Scientist: We have a 70-residue minibinder and its target, a DinB family protein from Alicyclobacillus, possibly just one domain of it.

The target sequence is MNDVQQFVQHWWSHRQVLSELLQAIPEDKADFRPWEKAMSVTELAMHIASSAYKFVDSVANGRFEPGWDRPQAETLADARRILDEYTTKTRARLESLTPANLTDIVDGQAVFGFSAPGSVFLASALDHEIHHKGQLFVYARMAGAESVPFFSKR

The starting binder is SRRLSPEEAFERVRRFFGLDEETTSIRLLNDNYYSYKGKDYYFYLFYDDEDDYFYFFFYSEDREAFFRFR

Backbone model:
């Protein structure tokens, strides 16, 4: 199994849980925030989905362009649907990568002010997703979820 | 260019963004290194659990770059 396949499996083990977490949150808690300045449940889910796709798509293209998707969801049903759409296209983009995408320099100048191997950006994207998923576990419990999944699938 | 310690790298980030000198909530999540055309490039990813931001710090002999995102 090559390094791309290993990364996709690792990412997938966490993304599956993210989807299950969003399903566990009560339907009337779409706008729940644990404190005043926090993202809401739906904002956090959309942020994870769009950020992951941006990094993966940019690595696949070899360049980050300015401008980020800002999907909005008014309901948990919308958030779950949009997350599923992002999950499908992010996975497809990841599976299209080759080992060269990991080692080649991705042009990040317009967005980050630096360039780096694709592996650097992918590792950061996964760290970011895992972190926010950890926040979503706390959100789910505070919003009244009866149970939550284990944090990763093996 | 020389690899910075996590403490040295954080000090650069703290100064650039104007973070409190007594900040204890930030930690290094990941760092990386590559060599390209004879030059060394270093990357540091920090997270601060008080402001909920990630901080990229890029460092080479020629320049630094900083970026933060949520």
């Amino acid at each position: 199994m090559n390094d791309v396949q290993q990364f996709v499996q690792h990412w997938w083990s966490h993304r599956q849980v993210l989807s299950e977490l969003l399903q566990a949150i009560p339907e009337d808690k779409a706008d729940f925030r644990p404190w005043e300045k926090a993202m809401s449940v739906t904002e956090l889910a959309m942020h994870i989905a769009s950020s992951a796709y941006k990094f993966v798509d940019s690595v696949a293209n070899g360049r980050f362009e300015p401008g980020w998707d800002r999907p909005q969801a008014e309901t948990l049903a919308d958030a779950r649907r949009i997350l599923d759409e992002y999950t499908t296209k992010t996975r497809a983009r990841l599976e299209s990568l080759t080992p060269a995408n990991l080692t080649d320099i991705v042009d990040g100048q317009a967005v980050f002010g630096f360039s780096a191997p694709g592996s650097v950006f992918l590792a950061s994207a996964l760290d970011h997703e895992i972190h926010h998923k950890g926040q979503l576990f706390v959100y789910a419990r505070m919003a009244g979820a009866e149970s939550v999944p284990f944090f990763s699938k093996r | 260019s020389r690899r910075l310690s996590p403490e040295e790298a954080f000090e650069r980030v703290r100064r650039f963004f104007g973070l409190d000198e007594e900040t204890t909530s930030i930690r290094l999540l990941n760092d990386n290194y590559y060599s390209y055309k004879g030059k060394d490039y270093y990357f540091y990813l920090f997270y601060d659990d008080e402001d909920d931001y990630f901080y990229f710090f890029f460092y080479s002999e020629d320049r630094e770059a900083f970026f933060r995102f949520r």

How does it sit on the target?

Colleague: The model cannot place it with confidence. All structures and binding effects here are predictions, and experiments might show otherwise.

Scientist: Each swap is made in the running best binder, for now the starting design. Does F66L+F67L strengthen binding?

Colleague: No, predicted binding gets weaker. Two aromatic residues in the binder's fourth strand become smaller leucines. With no reliable pose before or after, contacts cannot explain the decline.

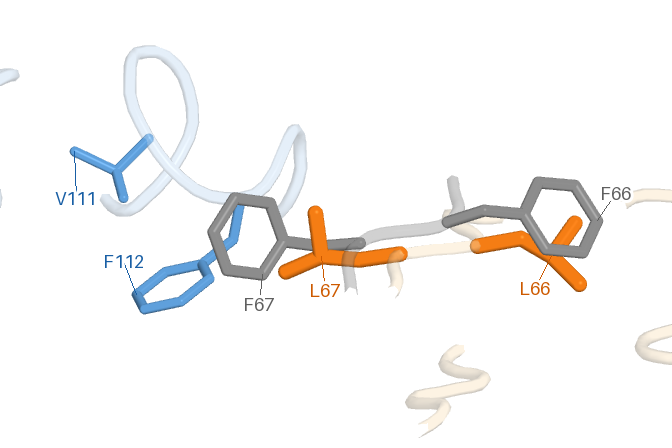
F66L+F67L near target Val111 and Phe112, with old side chains in gray, new ones in orange and target residues in blue. These views use one predicted model apiece and draw its polar contacts as dashes; some don't hold up in repeat predictions, and the text doesn't count them.

Scientist: Is binding lost with R63Q+F67E?

Colleague: Yes, modelled binding declines. The same strand loses a positive charge and trades a ring for an acid. The placement remains uncertain, so neither swap can be singled out, and the starting design stays.

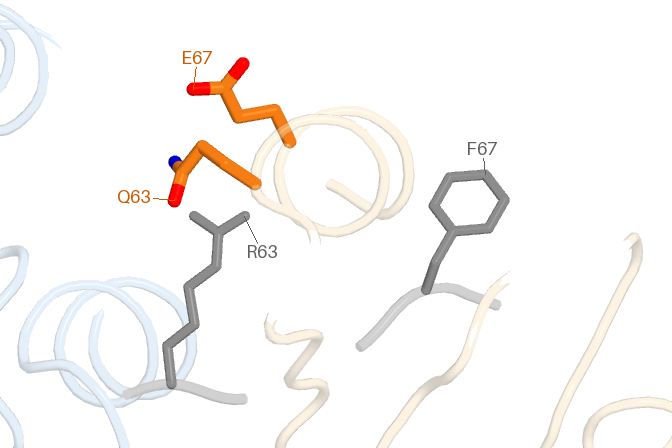
R63Q+F67E, with the old binder laid onto the new pose and no target residue close enough to draw.

Scientist: Does R70M make this binder stickier?

Colleague: Yes, it is predicted to be stickier, and a confident pose appears. Met70, in the binder's terminal loop, rests against target Met39, while its backbone hydrogen-bonds to target His47 and His128. A flexible, nonpolar side chain plausibly suits that methionine neighbor better than a charged arginine. This becomes the running best.

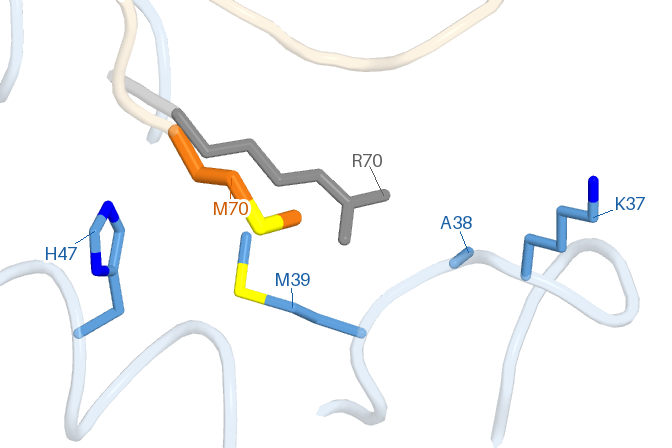
R70M beside target Lys37, Ala38, Met39 and His47.

Scientist: Give a verdict on R63K: tighter, looser, or the same binding?

Colleague: Much looser, by prediction. Binder Arg63, in the fourth strand, hydrogen-bonds to the backbone of Gly113 in a target loop. With lysine, the pose is no longer dependable. The charge is unchanged, so arginine's reach and flat, hydrogen-donating tip probably matter.

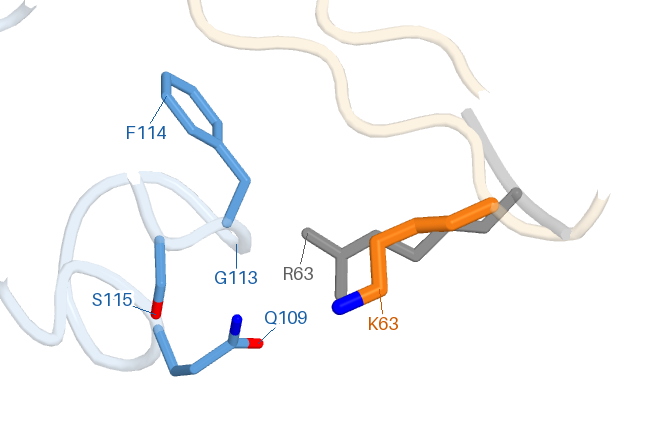
R63K laid onto the earlier design's pose, near target Gln109, Gly113, Phe114 and Ser115.

Scientist: Does L45H strengthen binding?

Colleague: No, computed binding gets far weaker. Leu45, in the binder's second strand, only grazes target Asp127, yet histidine leaves the binder without a clear placement. That light contact hardly explains the drop, though a rigid, polar ring may fit poorly here.

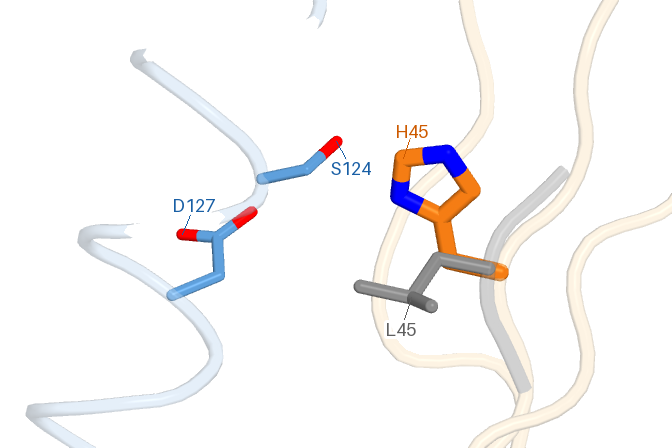
L45H laid onto the earlier design's pose, beside target Ser124 and Asp127.

Scientist: Is binding lost with A65V?

Colleague: No, there is a large predicted gain. In the binder's fourth strand, Ala65 touches target Phe114, and valine reaches Gly113 as well. Contacts also form elsewhere: binder Asn32 with target Val120, binder Tyr34 with target Ile105, and binder Leu45 with target Ser124. Valine is larger and favors strands, so it may seat the whole sheet better. It joins Met70 in the running best.

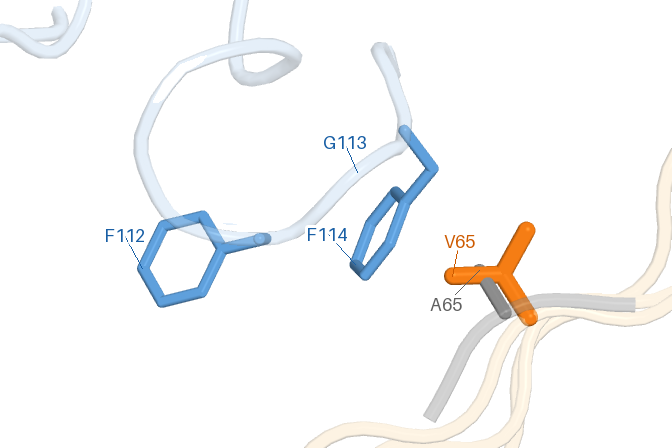
A65V beside target Phe112, Gly113 and Phe114.

Scientist: Does L29F make the binder stickier?

Colleague: No, far less sticky in the model. Leu29, in the binder's first strand, just brushes target Asp127. With phenylalanine, no trustworthy pose remains. There may be too little room for a ring against that helix.

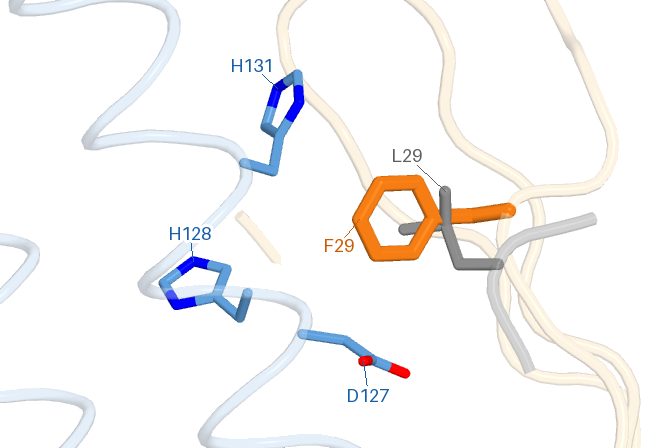
L29F near target Asp127, His128 and His131.

Scientist: What is the verdict on N30V?

Colleague: Much looser, as modelled. Binder Asn30, next along the first strand, hydrogen-bonds to target Asp127. Valine's side chain cannot make that bond, and the placement becomes uncertain. The acid seems to need a suitable polar partner.

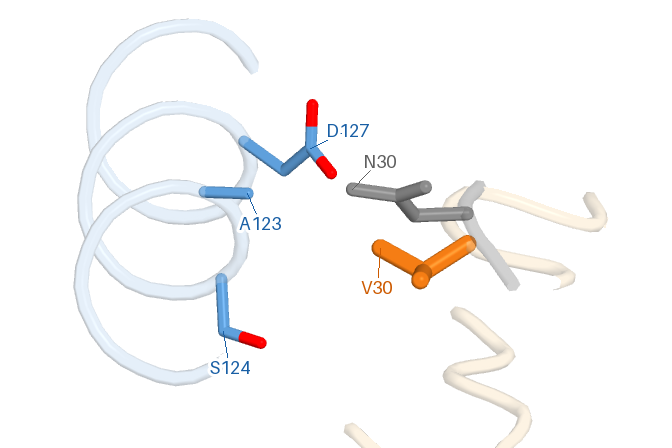
N30V laid onto the earlier design's pose, near target Ala123, Ser124 and Asp127.

Scientist: Does N32S strengthen binding?

Colleague: Yes, it strengthens predicted binding. Asn32, in the binder's first strand, lies against target Val120, whereas serine scarcely reaches it. Less contact does not obviously explain a gain, though withdrawing a polar amide from a nonpolar neighbor could help. Ser32 enters the running best.

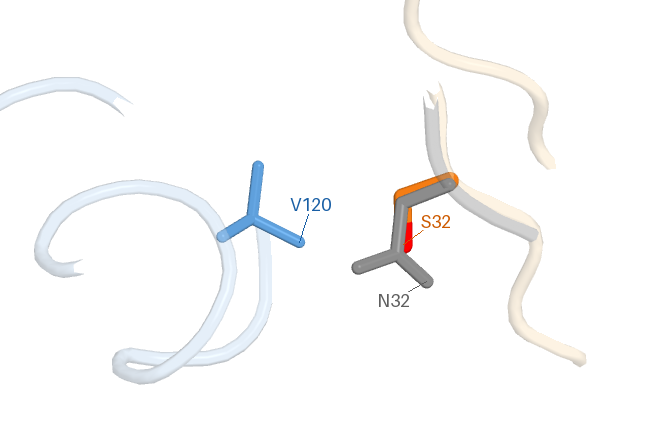
N32S beside target Val120.

Scientist: Is binding lost with F43Y?

Colleague: Yes, computed binding declines sharply. Phe43, in the binder's second strand, nestles against target Phe114 and Val120. Tyrosine adds only a hydroxyl, yet the model can no longer settle on a pose. That greasy patch may offer the hydroxyl neither space nor a partner.

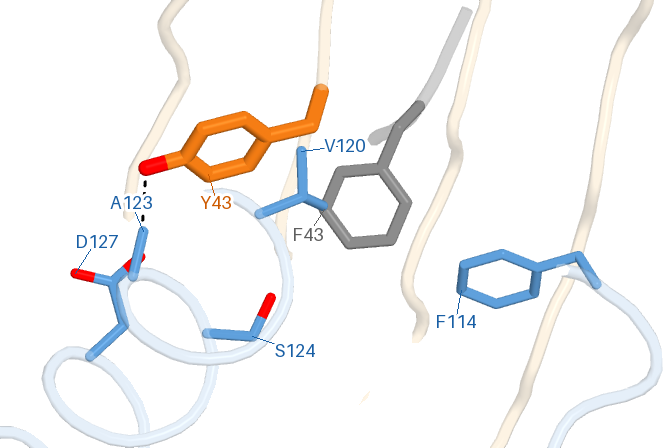
F43Y among target Phe114, Val120, Ala123, Ser124 and Asp127.

Scientist: Does S32M+F69R make the binder stickier?

Colleague: No, it is expected to be less sticky. Binder Met32 makes fuller contact than serine, reaching target Val120 and Ala123. In the fourth strand, binder Phe69 leans on target His128, but arginine lies against target Trp68 instead, near the like charge of target Arg70. Binder Phe56 also loses touch with target Phe55 and Ser124. Repulsion and lost packing are plausible causes, but the swaps cannot be judged separately. Neither is kept.

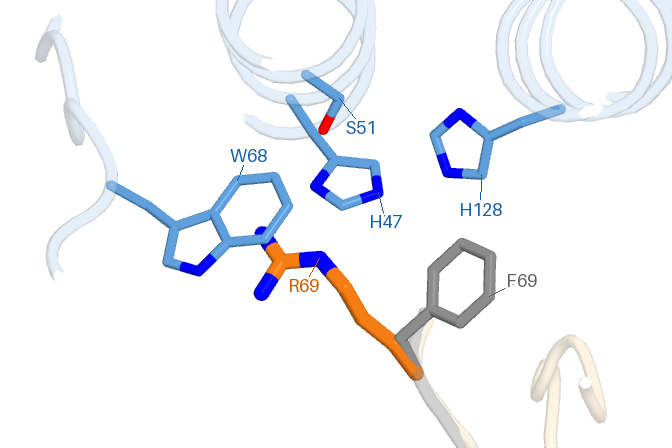
F69R near target His47, Ser51, Trp68 and His128.

Scientist: And F58Y+V65A: tighter, looser, or the same?

Colleague: Far looser, by prediction. Position 58, in the binder's third strand, meets target Phe114 with either ring. Alanine at binder position 65 keeps Phe114 but gives up Gly113, and binder Tyr36 parts from target Ile105. Undoing the helpful valine probably contributes, while the effect of Tyr58 alone is unknown.

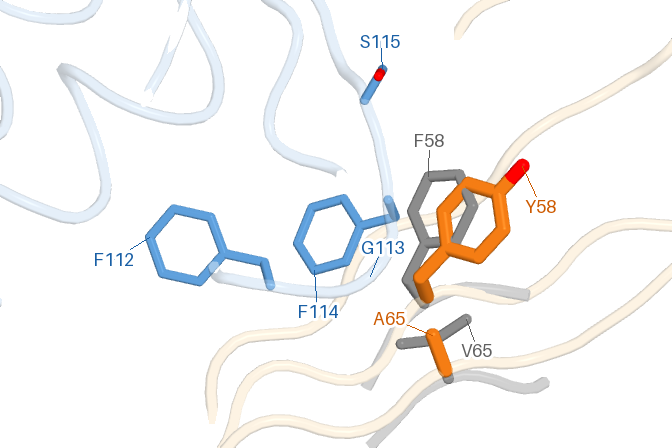
F58Y+V65A beside target Phe112, Gly113, Phe114 and Ser115.

Scientist: Does L45Q strengthen binding?

Colleague: No, modelled binding gets much weaker. Binder Leu45 now rests on both target Ser124 and Asp127. Glutamine stays against Ser124 and even hydrogen-bonds to it, but loses Asp127. Taken with the histidine variant, this suggests that leucine's shape and nonpolar surface matter more here than a polar group.

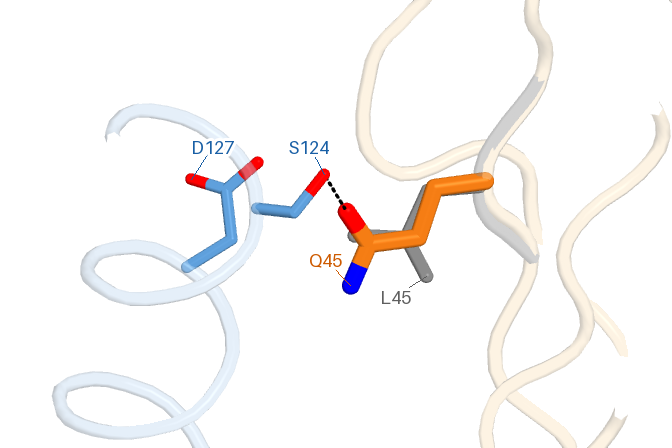
L45Q beside target Ser124 and Asp127.

Scientist: Is binding lost with N30S?

Colleague: Yes, predicted binding falls steeply. Binder Asn30's hydrogen bond to target Asp127 gives way to a faint touch. Serine is polar but apparently too short. Since valine also fares badly, the position seems to need both a hydrogen-bond donor and enough reach.

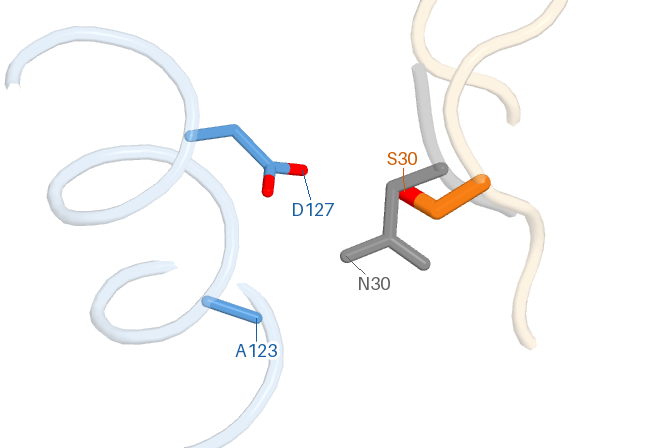
N30S near target Ala123 and Asp127.

Scientist: Does Y34F+F67Y make the binder stickier?

Colleague: Yes, stickier in the model. Phe34, in the binder's first strand, keeps tyrosine's packing against target Ile105, Ala116 and Pro117, but loses the hydrogen bond to the backbone of target Ser115. Binder Tyr67 meets target Phe112, just as phenylalanine does. The contacts do not explain the gain, and neither swap can take the credit alone. Both go into the running best.

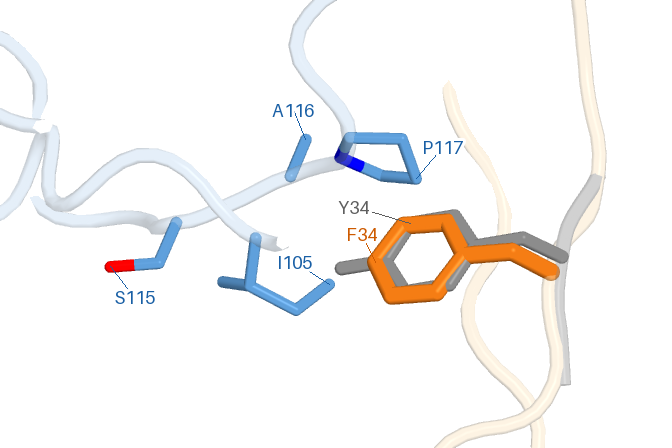
Y34F beside target Ile105, Ser115, Ala116 and Pro117.

Scientist: What is the verdict on Y36D?

Colleague: About the same predicted binding. Tyrosine and aspartate both touch target Ile105 from the binder's first strand, so the ring seems dispensable there. With no clear gain, the running best keeps Tyr36.

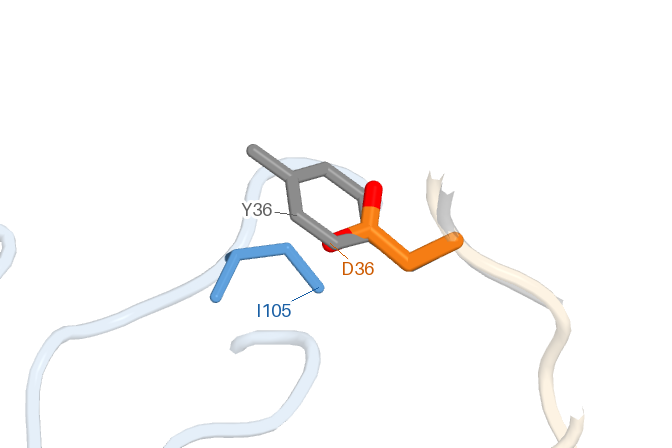
Y36D beside target Ile105.

Scientist: Which design is best overall?

Colleague: The one carrying N32S+Y34F+A65V+F67Y+R70M. It is predicted to bind far better than the start, with a confident interface built from its four strands and terminal loop.

Its sequence is SRRLSPEEAFERVRRFFGLDEETTSIRLLNDSYFSYKGKDYYFYLFYDDEDDYFYFFFYSEDREVFYRFM

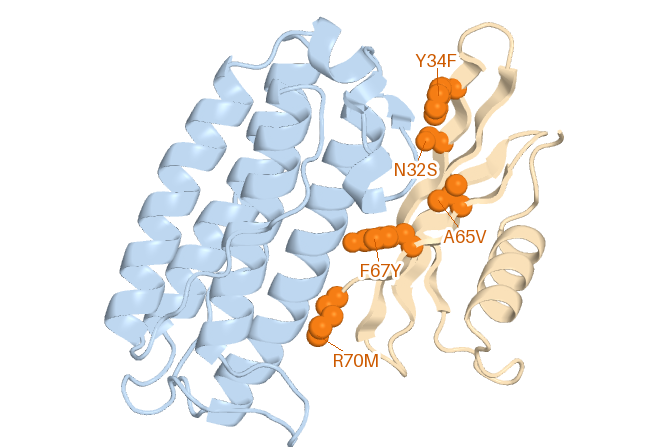
The whole final complex, with the target in pale blue, the binder in pale orange and side chains that differ from the start as orange spheres.

Scientist: So what does this target want from a binder?

Colleague: The predictions favor a largely nonpolar sheet face with precisely placed hydrogen bonds. Binder Phe43, Phe56, Phe58, Val65 and Tyr67 cover the patch around target Phe112 and Phe114, and binder Phe34 lies on target Ile105, Ala116 and Pro117. Binder Leu29 and Leu45 fit against the helix bearing target Asp127. Near the target's histidines, binder Phe54 and Phe69 supply rings, and binder Met70 adds backbone hydrogen bonds and packing against target Met39.

Among polar contacts, the predictions favor binder Asn30 for target Asp127 and binder Arg63 for the backbone of target Gly113. Binder Tyr47 and Asp52 also hydrogen-bond to target Gln135, though no variant probes them. Small serine suits binder position 32, and position 36 tolerates a ring or an acid.

In the binder, the predictions argue against a ring at 29, valine or serine at 30, a hydroxyl at 43, polar replacements at 45 and lysine at 63. Alanine at 65 falls well short of valine, and a positive charge at 69 is suspect. At this interface, even a conservative swap can cost much of the predicted binding.